Sequential substitutions in a 68-residue minibinder against a four helix bundle protein

The target was a four helix bundle protein from Candidatus Saccharibacteria bacterium.

Target sequence: MTHKKINRFEDMTVWQDSQELAVSIYNVTKSFPKDELYSLTNQIRRSASSVSANIAEGFGRGTNKDKSHFYRIALGSLFETKNFIYLCSRLGYTDDITTDKTVKDIDGIHKQITAILRYFDNES

Starting binder sequence: MERVLRQLKEIFGPIITDRQVENLLEAMIAFFGAKYLESLTKDELEDAGVNVAEILMPDSPVARFYDQ

Predicted complex (target, then binder):
């Protein structure tokens, strides 16, 4: 079996899962009312795409402090996305199945980013 | 995942605490995925652990131990 080695940010499962979340959000929001295009649709797409973008930035930074900073920003963008998906559900834009799946995916990414941040915090 | 943690404790336990090995495993899962890690031999797990440690904290005990 060929050894897998992480050399680029796109090799990381957390980045890949975050990109899939963003793709999912783009697909889900295609059906939103057109008057949301520059409002809710724009906002949730931006926050969702920011998760993977900040993971990529954290990977590329040179110091532990800079890396941790960008992983924390990614976590913030993830929570913003969760906030908006709950709002989408309450407005009737997403059904319960879609909402629950999206929240489950978000919670998985939350665990992954927290694991990375915990590693920084517990080195002694 | 029980086997993976046990083998990682064998590999890295001389360098870092058991708690630190557990944290390293969780970070490894975030990088590689649990399914992939379960498929690895002990030697491959060592390589994966060093890879993650070097990426996250190049000045950590694990990264420095394996530094050339």
């Amino acid at each position: 079996m060929t050894h897998k080695k992480i050399n680029r940010f796109e090799d990381m499962t957390v980045w890949q899962d975050s990109q899939e979340l963003a793709v999912s959000i783009y697909n889900v929001t295609k059906s939103f009312p057109k008057d949301e295009l520059y409002s809710l649709t724009n906002q949730i797409r931006r926050s969702a795409s920011s998760v993977s973008a900040n993971i990529a930035e954290g990977f590329g930074r040179g110091t532990n402090k800079d890396k941790s900073h960008f992983y924390r920003i990614a976590l913030g963008s993830l929570f913003e996305t969760k906030n908006f998906i709950y709002l989408c559900s309450r407005l009737g834009y997403t059904d319960d199945i879609t909402t629950d799946k999206t929240v489950k995916d978000i919670d998985g990414i939350h665990k992954q980013i927290t694991a990375i941040l915990r590693y920084f915090d517990n080195e002694s | 995942m029980e086997r993976v943690l046990r083998q990682l404790k064998e590999i890295f336990g001389p360098i870092i605490t058991d708690r630190q090995v557990e944290n390293l495993l969780e970070a490894m899962i975030a990088f590689f995925g649990a399914k992939y890690l379960e498929s690895l031999t002990k030697d491959e797990l060592e390589d994966a652990g060093v890879n993650v440690a070097e990426i996250l904290m190049p000045d950590s005990p694990v990264a420095r131990f394996y530094d050339q």

All structures described here were computer models, and the effects on binding were predicted by scoring those modelled interfaces, not measured.

1. The first candidate took the starting design as the parent sequence and carried one substitution, Asn23Tyr. Asn23, in the binder's second helix, lay against the target's Arg118. The candidate outperformed the parent sequence in silico and replaced it. Tyr23 kept the contact with Arg118 and added one with the target's Asn122, probably because its larger aromatic side chain offered more surface than asparagine.

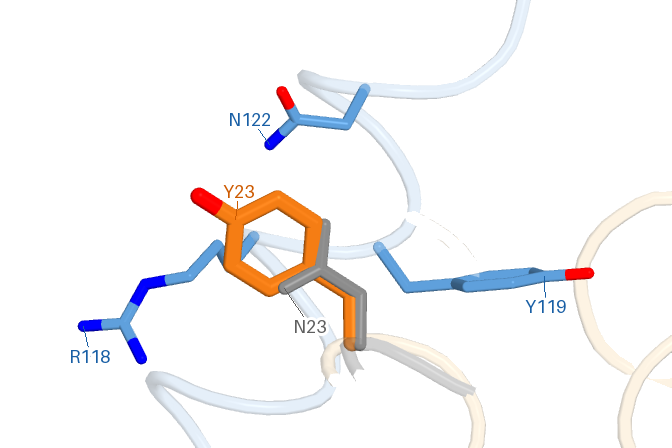
Close-up of Asn23Tyr with the target's Arg118, Tyr119 and Asn122; the old side chain is gray, the new one orange and the target's residues blue. Here and below, any dashes link polar atoms that lie close in one sampled model; the description keeps to bonds found in a majority of the models.

2. The next candidate combined Tyr23Val + Glu44Ser + Asp59Pro. In the parent sequence, Tyr23 packed on the target's Arg118 and Asn122, Glu44 in helix 4 lay against His3, and Asp59 in a loop hydrogen-bonded to Asn64. The candidate underperformed by a wide margin in silico, and the parent sequence was retained. The model of the complex was too uncertain for new contacts to be read. Each substitution removed a group that had met the target, which may have contributed, but their shares cannot be separated.

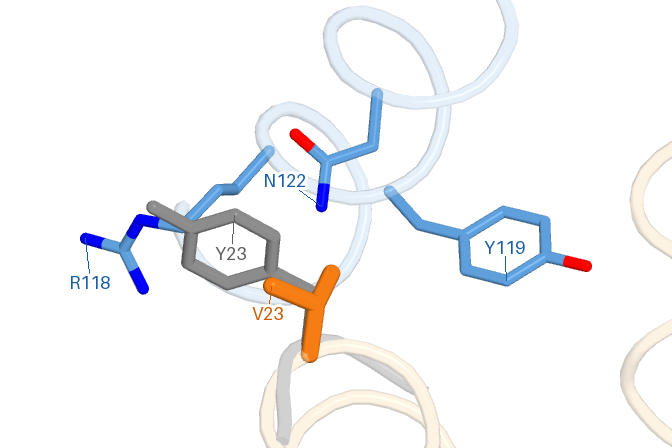
Close-up of Tyr23Val with the target's Arg118, Tyr119 and Asn122.

3. Tyr23Gln + Val50Glu + Met57Gln came next. Tyr23 touched Arg118 and Asn122 of the target; Val50, in helix 4, had no lasting target contact; Met57, in a loop, packed on Asn64, Tyr119, Phe120 and Glu123. This candidate underperformed the parent sequence in silico and was not carried forward. Gln23 made only a faint contact with the target's Tyr119. Gln57 hydrogen-bonded to the backbone of Tyr119 but no longer packed on Asn64 or Glu123, and hydrogen bonds from the binder's Gln20, Ile55 and Asp59 disappeared. Exchanging an aromatic and a greasy side chain for polar ones may have weakened the packing.

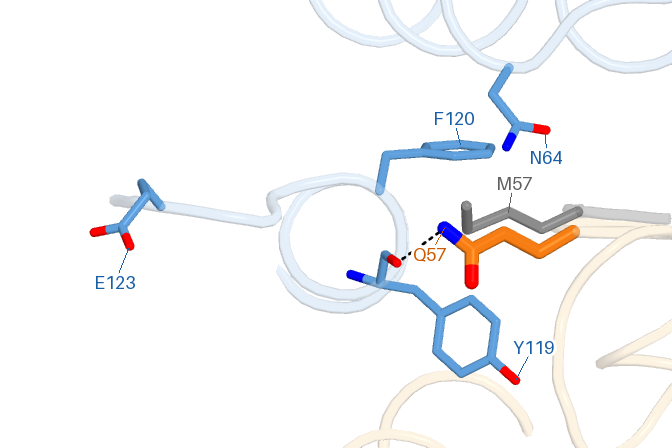
Close-up of Met57Gln with the target's Asn64, Tyr119, Phe120 and Glu123.

4. Three changes in helix 2 followed: Gln20Gly + Glu26Gly + Ala27Glu. Gln20 hydrogen-bonded to the backbone of the target's Asn122, Glu26 formed a salt bridge with Arg118, and Ala27 packed on Tyr119. In silico the candidate fell far short of the parent sequence, which stayed in place. No dependable interface was modelled. Glycine is known to loosen helices, so two of them in one helix may have been costly, though the trial does not isolate any of the three.

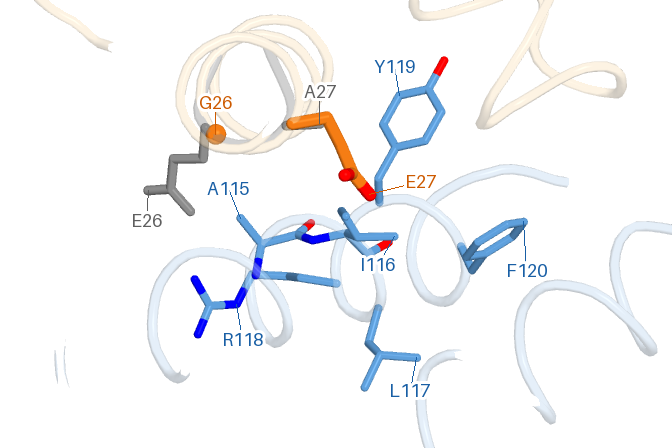
Close-up of Ala27Glu and Glu26Gly, with the variant laid onto the earlier design's pose, beside the target's Ala115, Ile116, Leu117, Arg118, Tyr119 and Phe120.

5. The candidate Tyr23Asn + Gly33Phe + Leu56Ile restored the starting residue at position 23. There, Tyr23 had packed on the target's Arg118 and Asn122. Gly33, in the loop after helix 2, only grazed Thr13, while Leu56 in helix 4 packed on Tyr71, Ile116, Tyr119 and Phe120. The candidate strongly underperformed the parent sequence in silico and was dropped. Its contacts could not be assigned with confidence. Phenylalanine is much bulkier than glycine and may have fitted poorly at position 33, but the substitutions were not tested apart.

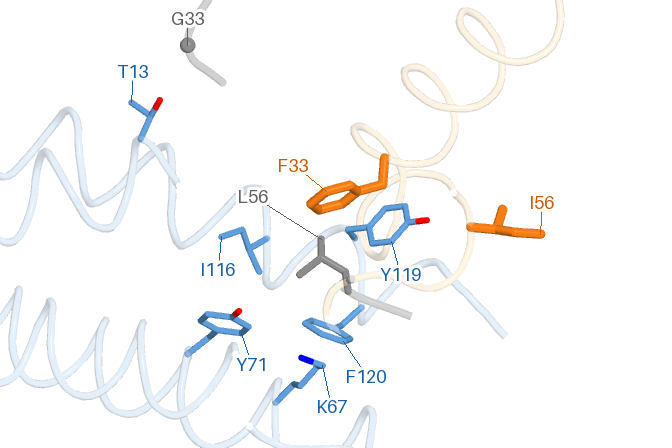
Close-up of Leu56Ile and Gly33Phe, with the variant laid onto the earlier design's pose, beside the target's Thr13, Lys67, Tyr71, Ile116, Tyr119 and Phe120.

6. Phe32Trp + Leu40Ile + Glu44Gln altered the edge of the interface near the target's N-terminus. Phe32, in helix 2, packed on Lys4 and Ile6, and its backbone hydrogen-bonded to Thr13. Leu40, in a loop, made marginal contact with His3, on which Glu44 packed. The candidate underperformed in silico, leaving the parent sequence unchanged. Trp32 kept the old contacts and gained Lys5, Ile40 had no lasting contact, and Gln44 left His3 for a slight touch on Met1. The larger aromatic ring thus brought no net predicted benefit in this combination; the lost contacts with His3 may be part of the reason.

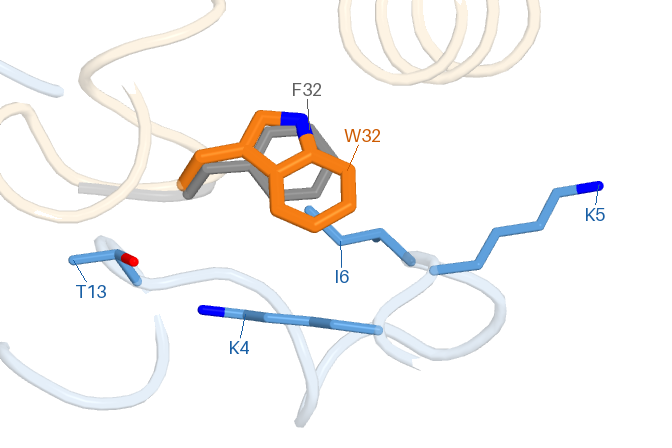
Close-up of Phe32Trp with the target's Lys4, Lys5, Ile6 and Thr13.

7. Glu26Met + Glu44Ser + Asn51Ile replaced three polar residues. Glu26 formed a salt bridge with the target's Arg118, and Glu44 packed on His3. Asn51, in helix 4, packed on Lys5 and Ile6 and used its side chain to hydrogen-bond to the backbone of Ile6. This candidate greatly underperformed in silico, so the parent sequence was kept. The modelled complex was not reliable enough to show what replaced those contacts. Isoleucine cannot make the side-chain hydrogen bond that asparagine made, a plausible but unisolated part of the loss.

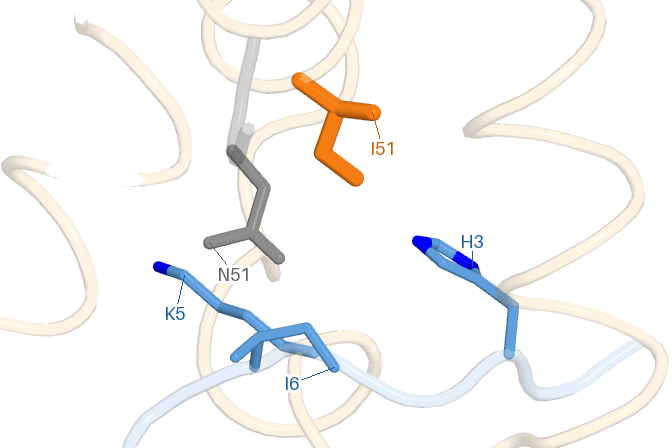
Close-up of Asn51Ile, with the variant laid onto the earlier design's pose, beside the target's His3, Lys5 and Ile6.

8. Leu24Glu + Met57Glu + Asp59Phe followed. Leu24, in helix 2, packed on the target's Tyr119; Met57 packed on Asn64, Tyr119, Phe120 and Glu123; and Asp59 hydrogen-bonded to Asn64. In silico the candidate was far inferior to the parent sequence, which remained the reference. Glu24 still packed on Tyr119 and also hydrogen-bonded to it. Glu57 hydrogen-bonded to Asn64 but lost both aromatic neighbors, and Phe59 found no stable partner. Placing the acid of Glu57 against the target's acidic Glu123 was probably unfavorable.

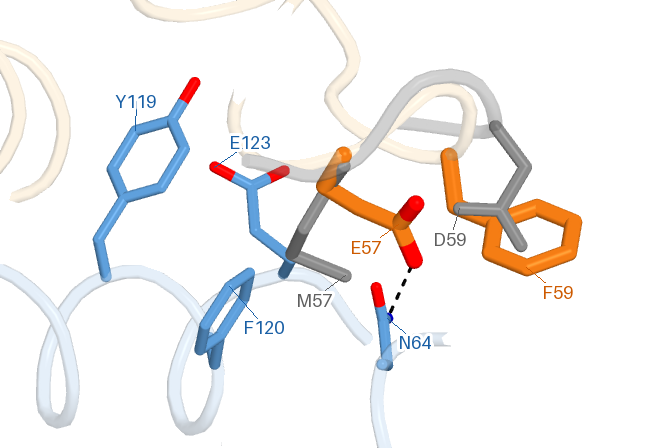
Close-up of Met57Glu and Asp59Phe with the target's Asn64, Tyr119, Phe120 and Glu123.

9. In Glu26Leu + Phe31Val + Glu44Asp, Glu26 began with its salt bridge to the target's Arg118 and Glu44 with its packing on His3. Phe31, in helix 2, packed on Ile6, Met12 and Ile116, while its backbone hydrogen-bonded with Thr13. The candidate performed on a par with the parent sequence in silico and was not adopted. Leu26 made only a glancing contact with Ala115, and Asp44 stayed on His3. Val31 kept its backbone bonds but lost Ile116, as expected of a smaller side chain. Why this cost did not show is unclear; the other two substitutions may have offset it.

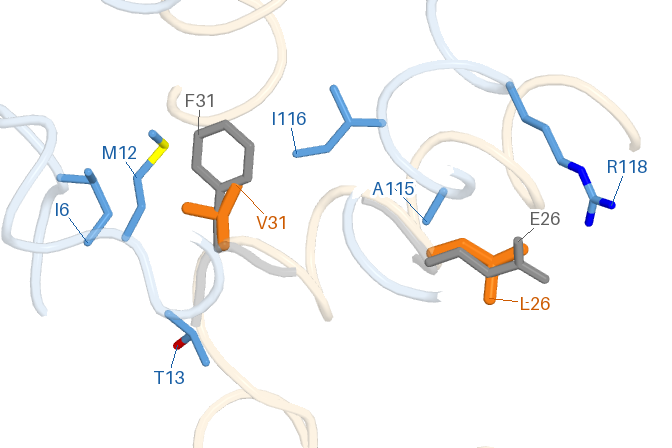
Close-up of Phe31Val and Glu26Leu with the target's Ile6, Met12, Thr13, Ala115, Ile116 and Arg118.

10. Gln20Glu + Glu26Asp + Val50Ile changed two residues in helix 2 and one in helix 4. Gln20 hydrogen-bonded to the backbone of the target's Asn122, Glu26 formed a salt bridge with Arg118, and Val50 had no lasting contact. The candidate outperformed the parent sequence in silico, and all three substitutions were carried forward. The contacts do not explain the gain: Glu20 sat near the like-charged Glu123, Asp26 only brushed Ala115 and Arg118, and Ile50 remained without a steady partner. Hydrogen bonds from the binder's Ile55 and Asp59 were also lost.

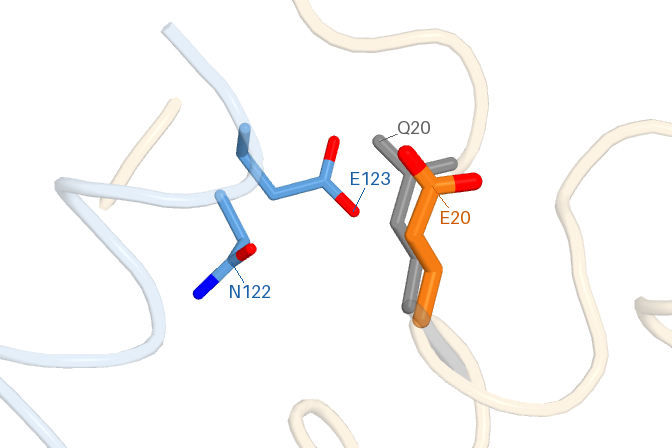
Close-up of Gln20Glu with the target's Asn122 and Glu123.

11. Thr41Asp was tested alone. Thr41 lay in a loop and had no steady contact with the target. The candidate was equivalent to the parent sequence in silico, and the parent was retained. Asp41 also stayed clear of the target, consistent with a position that has little direct role in the interface.

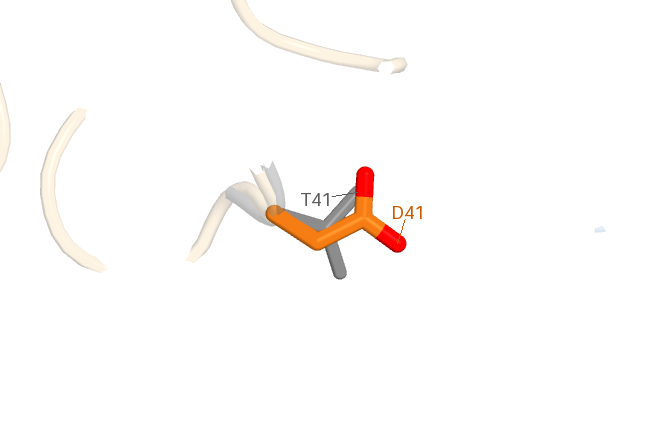
Close-up of Thr41Asp, where no target residue is close enough to be drawn.

12. Asp67Arg, another single substitution, lay in the binder's fifth helix, near its C-terminus. Asp67 had no lasting target contact. The candidate underperformed in silico and was set aside. Arg67 made no steady contact either, and the backbone of the binder's Ile55 even regained a hydrogen bond to the target's Lys67. The contacts therefore leave the decline unexplained.

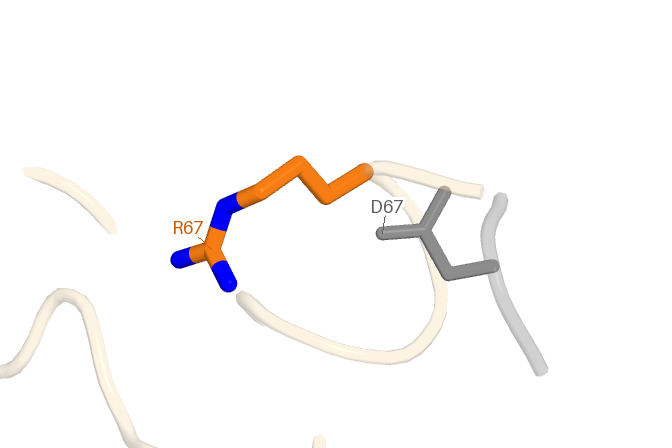
Close-up of Asp67Arg, with the old binder laid onto the new pose and no target residue close enough to be drawn.

13. Val4Pro + Lys35Ser + Gly49Ala affected helices 1, 3 and 4 of the binder. None of the three original residues held a steady contact with the target. The candidate outperformed the parent sequence in silico and became the new parent. Pro4, Ser35 and Ala49 did not touch the target steadily either. Any benefit may have come indirectly, through the binder's own fold, but the contacts cannot show this or say which substitution mattered.

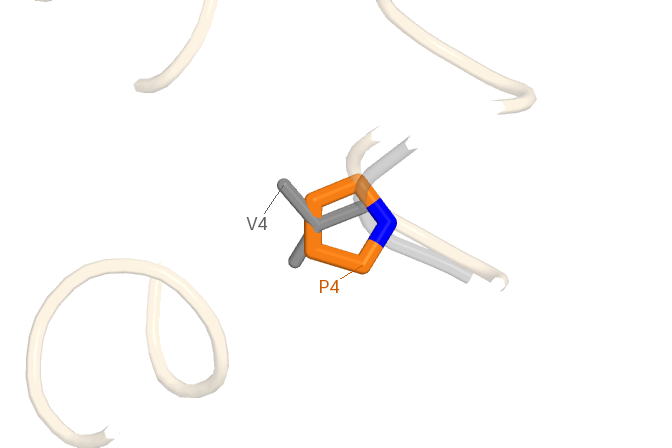
Close-up of Val4Pro, where no target residue is close enough to be drawn.

14. Phe31Tyr, tested alone, returned to the greasy contact with the target's Ile6, Met12 and Ile116, beside the backbone hydrogen bonds with Thr13. The candidate underperformed severely in silico, and the parent sequence was kept. Tyr31 preserved all of these contacts; the only listed loss was packing between the binder's Met57 and the target's Asn64. The added hydroxyl may have been poorly suited to such nonpolar surroundings.

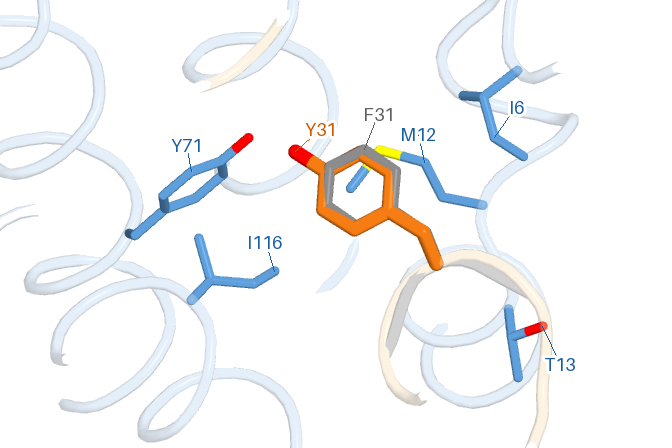
Close-up of Phe31Tyr with the target's Ile6, Met12, Thr13, Tyr71 and Ile116.

15. Tyr36Asp was a single substitution in helix 3. Tyr36 packed on the target's Lys4, and its side chain hydrogen-bonded to that residue's backbone. The candidate underperformed the parent sequence in silico and was not carried forward. Asp36 formed a salt bridge with Lys4, but the packing and the earlier hydrogen bond were gone. Opposite charge alone apparently did not make up for the lost aromatic surface.

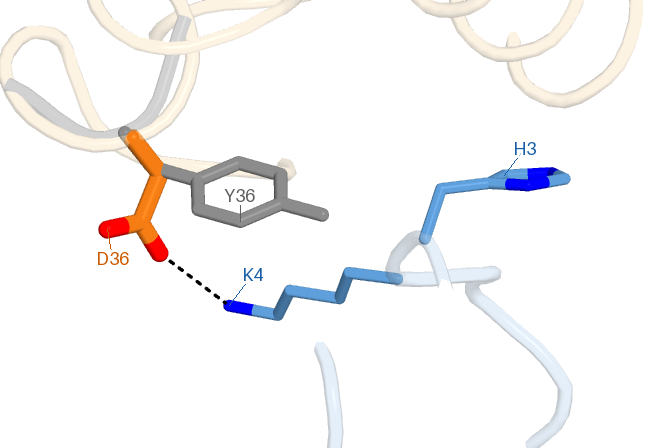
Close-up of Tyr36Asp with the target's His3 and Lys4.

16. Phe31Val, previously seen only in a combination, was now tested alone in the newer parent sequence. Phe31 still packed on the target's Ile6, Met12 and Ile116. This time the candidate fell well below the parent sequence in silico, and the parent stood. Val31 again lost Ile116 while keeping Ile6, Met12 and the backbone bonds with Thr13. Contacts gained by the binder's Tyr23, Ile55 and Leu56 did not compensate. The smaller side chain probably filled the site less well, although the earlier neutral result shows that the size of the penalty depended on the surrounding sequence.

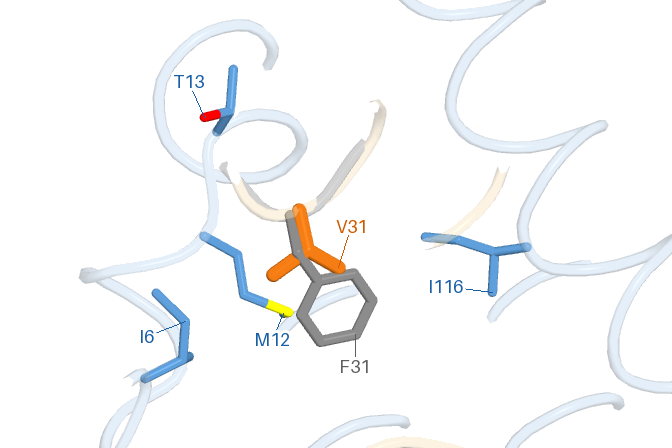
Close-up of Phe31Val with the target's Ile6, Met12, Thr13 and Ile116.

17. Ile29Gln + Ala30Ser + Ser60Asn came next. Ile29, in helix 2, lightly touched the target's Thr13 and Gln112. Ala30 packed on Gln112 and Ile116 and shared a backbone hydrogen bond with Val14, and Ser60, in a loop, skimmed Tyr119 and Glu123. The candidate underperformed heavily in silico, so the parent sequence was unchanged. Gln29 lost its steady contact, whereas Ser30 kept the old contacts and added a hydrogen bond to the backbone of Gln112, and Asn60 hydrogen-bonded to Tyr119. New hydrogen bonds did not rescue the candidate; added polarity in helix 2 may have been unfavorable.

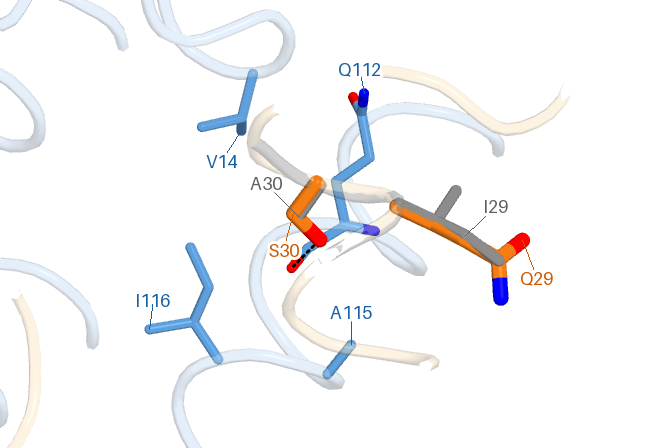
Close-up of Ala30Ser and Ile29Gln with the target's Val14, Gln112, Ala115 and Ile116.

18. Ala30Glu + Leu56Lys + Ser60Pro placed two charged residues at packed positions. Ala30 lay against the target's Gln112 and Ile116, Leu56 against Ile116, Tyr119 and Phe120, and Ser60 only lightly against Tyr119 and Glu123. In silico the candidate was much worse than the parent sequence, which was retained. No trustworthy arrangement of the new side chains emerged. Charge introduced next to nonpolar target residues is a likely contributor, though the three effects remain mixed.

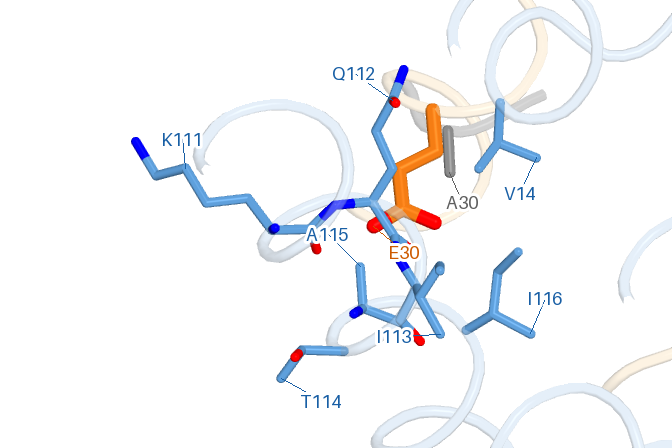
Close-up of Ala30Glu, with the variant laid onto the earlier design's pose, beside the target's Val14, Lys111, Gln112, Ile113, Thr114, Ala115 and Ile116.

19. Tyr23Ile + Ile29Thr + Tyr36Glu was compared with the same parent sequence. Tyr23 packed on the target's Arg118 and Asn122, Ile29 weakly touched Thr13 and Gln112, and Tyr36 packed on and hydrogen-bonded to Lys4. The candidate matched the parent sequence in silico and was not adopted. Ile23 packed on Arg118 and Tyr119, Thr29 kept its light contacts, and Glu36 both packed on Lys4 and formed a salt bridge with it. Glutamate's longer side chain may explain why it kept the packing that Asp36 had lost.

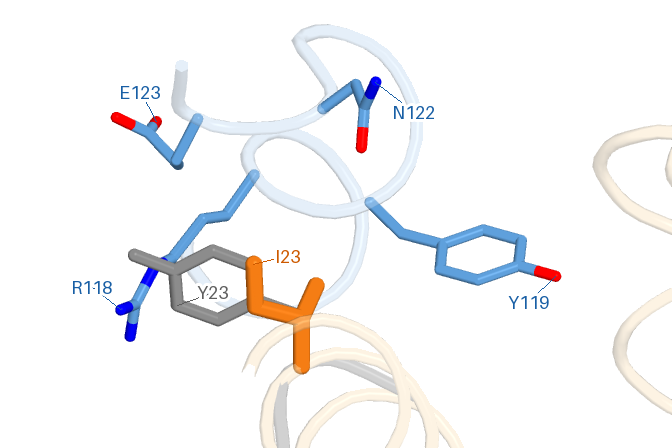
Close-up of Tyr23Ile with the target's Arg118, Tyr119, Asn122 and Glu123.

The best design overall was the parent sequence established by the thirteenth candidate. It carried Val4Pro, Gln20Glu, Asn23Tyr, Glu26Asp, Lys35Ser, Gly49Ala and Val50Ile, and it far outperformed the starting design in silico.

Final binder sequence: MERPLRQLKEIFGPIITDREVEYLLDAMIAFFGASYLESLTKDELEDAAINVAEILMPDSPVARFYDQ

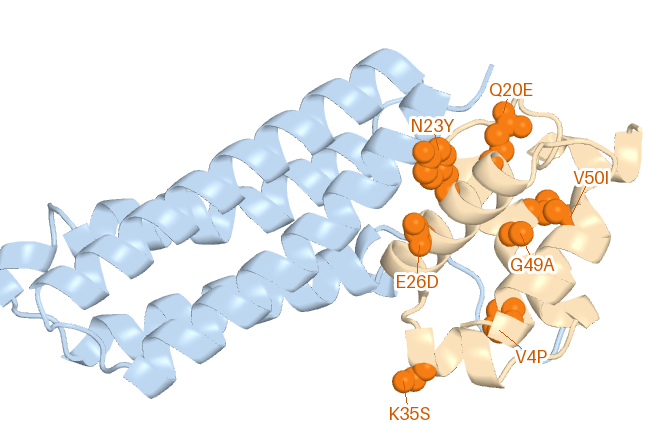
The whole final complex, with the target pale blue, the binder pale orange and the side chains that differ from the start shown as orange spheres.

Taken together, the predictions favored a binder that covers the target's nonpolar patch with well-fitted greasy side chains. Position 31 gave the clearest lesson: phenylalanine suited Ile6, Met12 and Ile116, while tyrosine and valine alone were both far worse, although valine was neutral in one earlier combination. At position 23, tyrosine beside Arg118 and Asn122 improved on asparagine, and isoleucine was tolerated within a neutral group. At position 36, tyrosine on Lys4 was preferred to aspartate; glutamate appeared only in a neutral group.

Other positions carry more doubt because their substitutions were tested together. The predictions were consistent with keeping leucine at 24 and 56 and methionine at 57 near Tyr119, small alanines at 27 and 30, phenylalanine at 32, and asparagine at 51 for the backbone of Ile6. Candidates that put charge or extra polarity at 24, 27, 30, 56 or 57 all underperformed. The salt bridge from position 26 to Arg118 seemed dispensable, since groups that lost or weakened it could be neutral or better. Finally, residues away from the target still mattered: Asp67Arg was unfavorable, and the group at positions 4, 35 and 49 was favorable, for reasons the contacts do not reveal.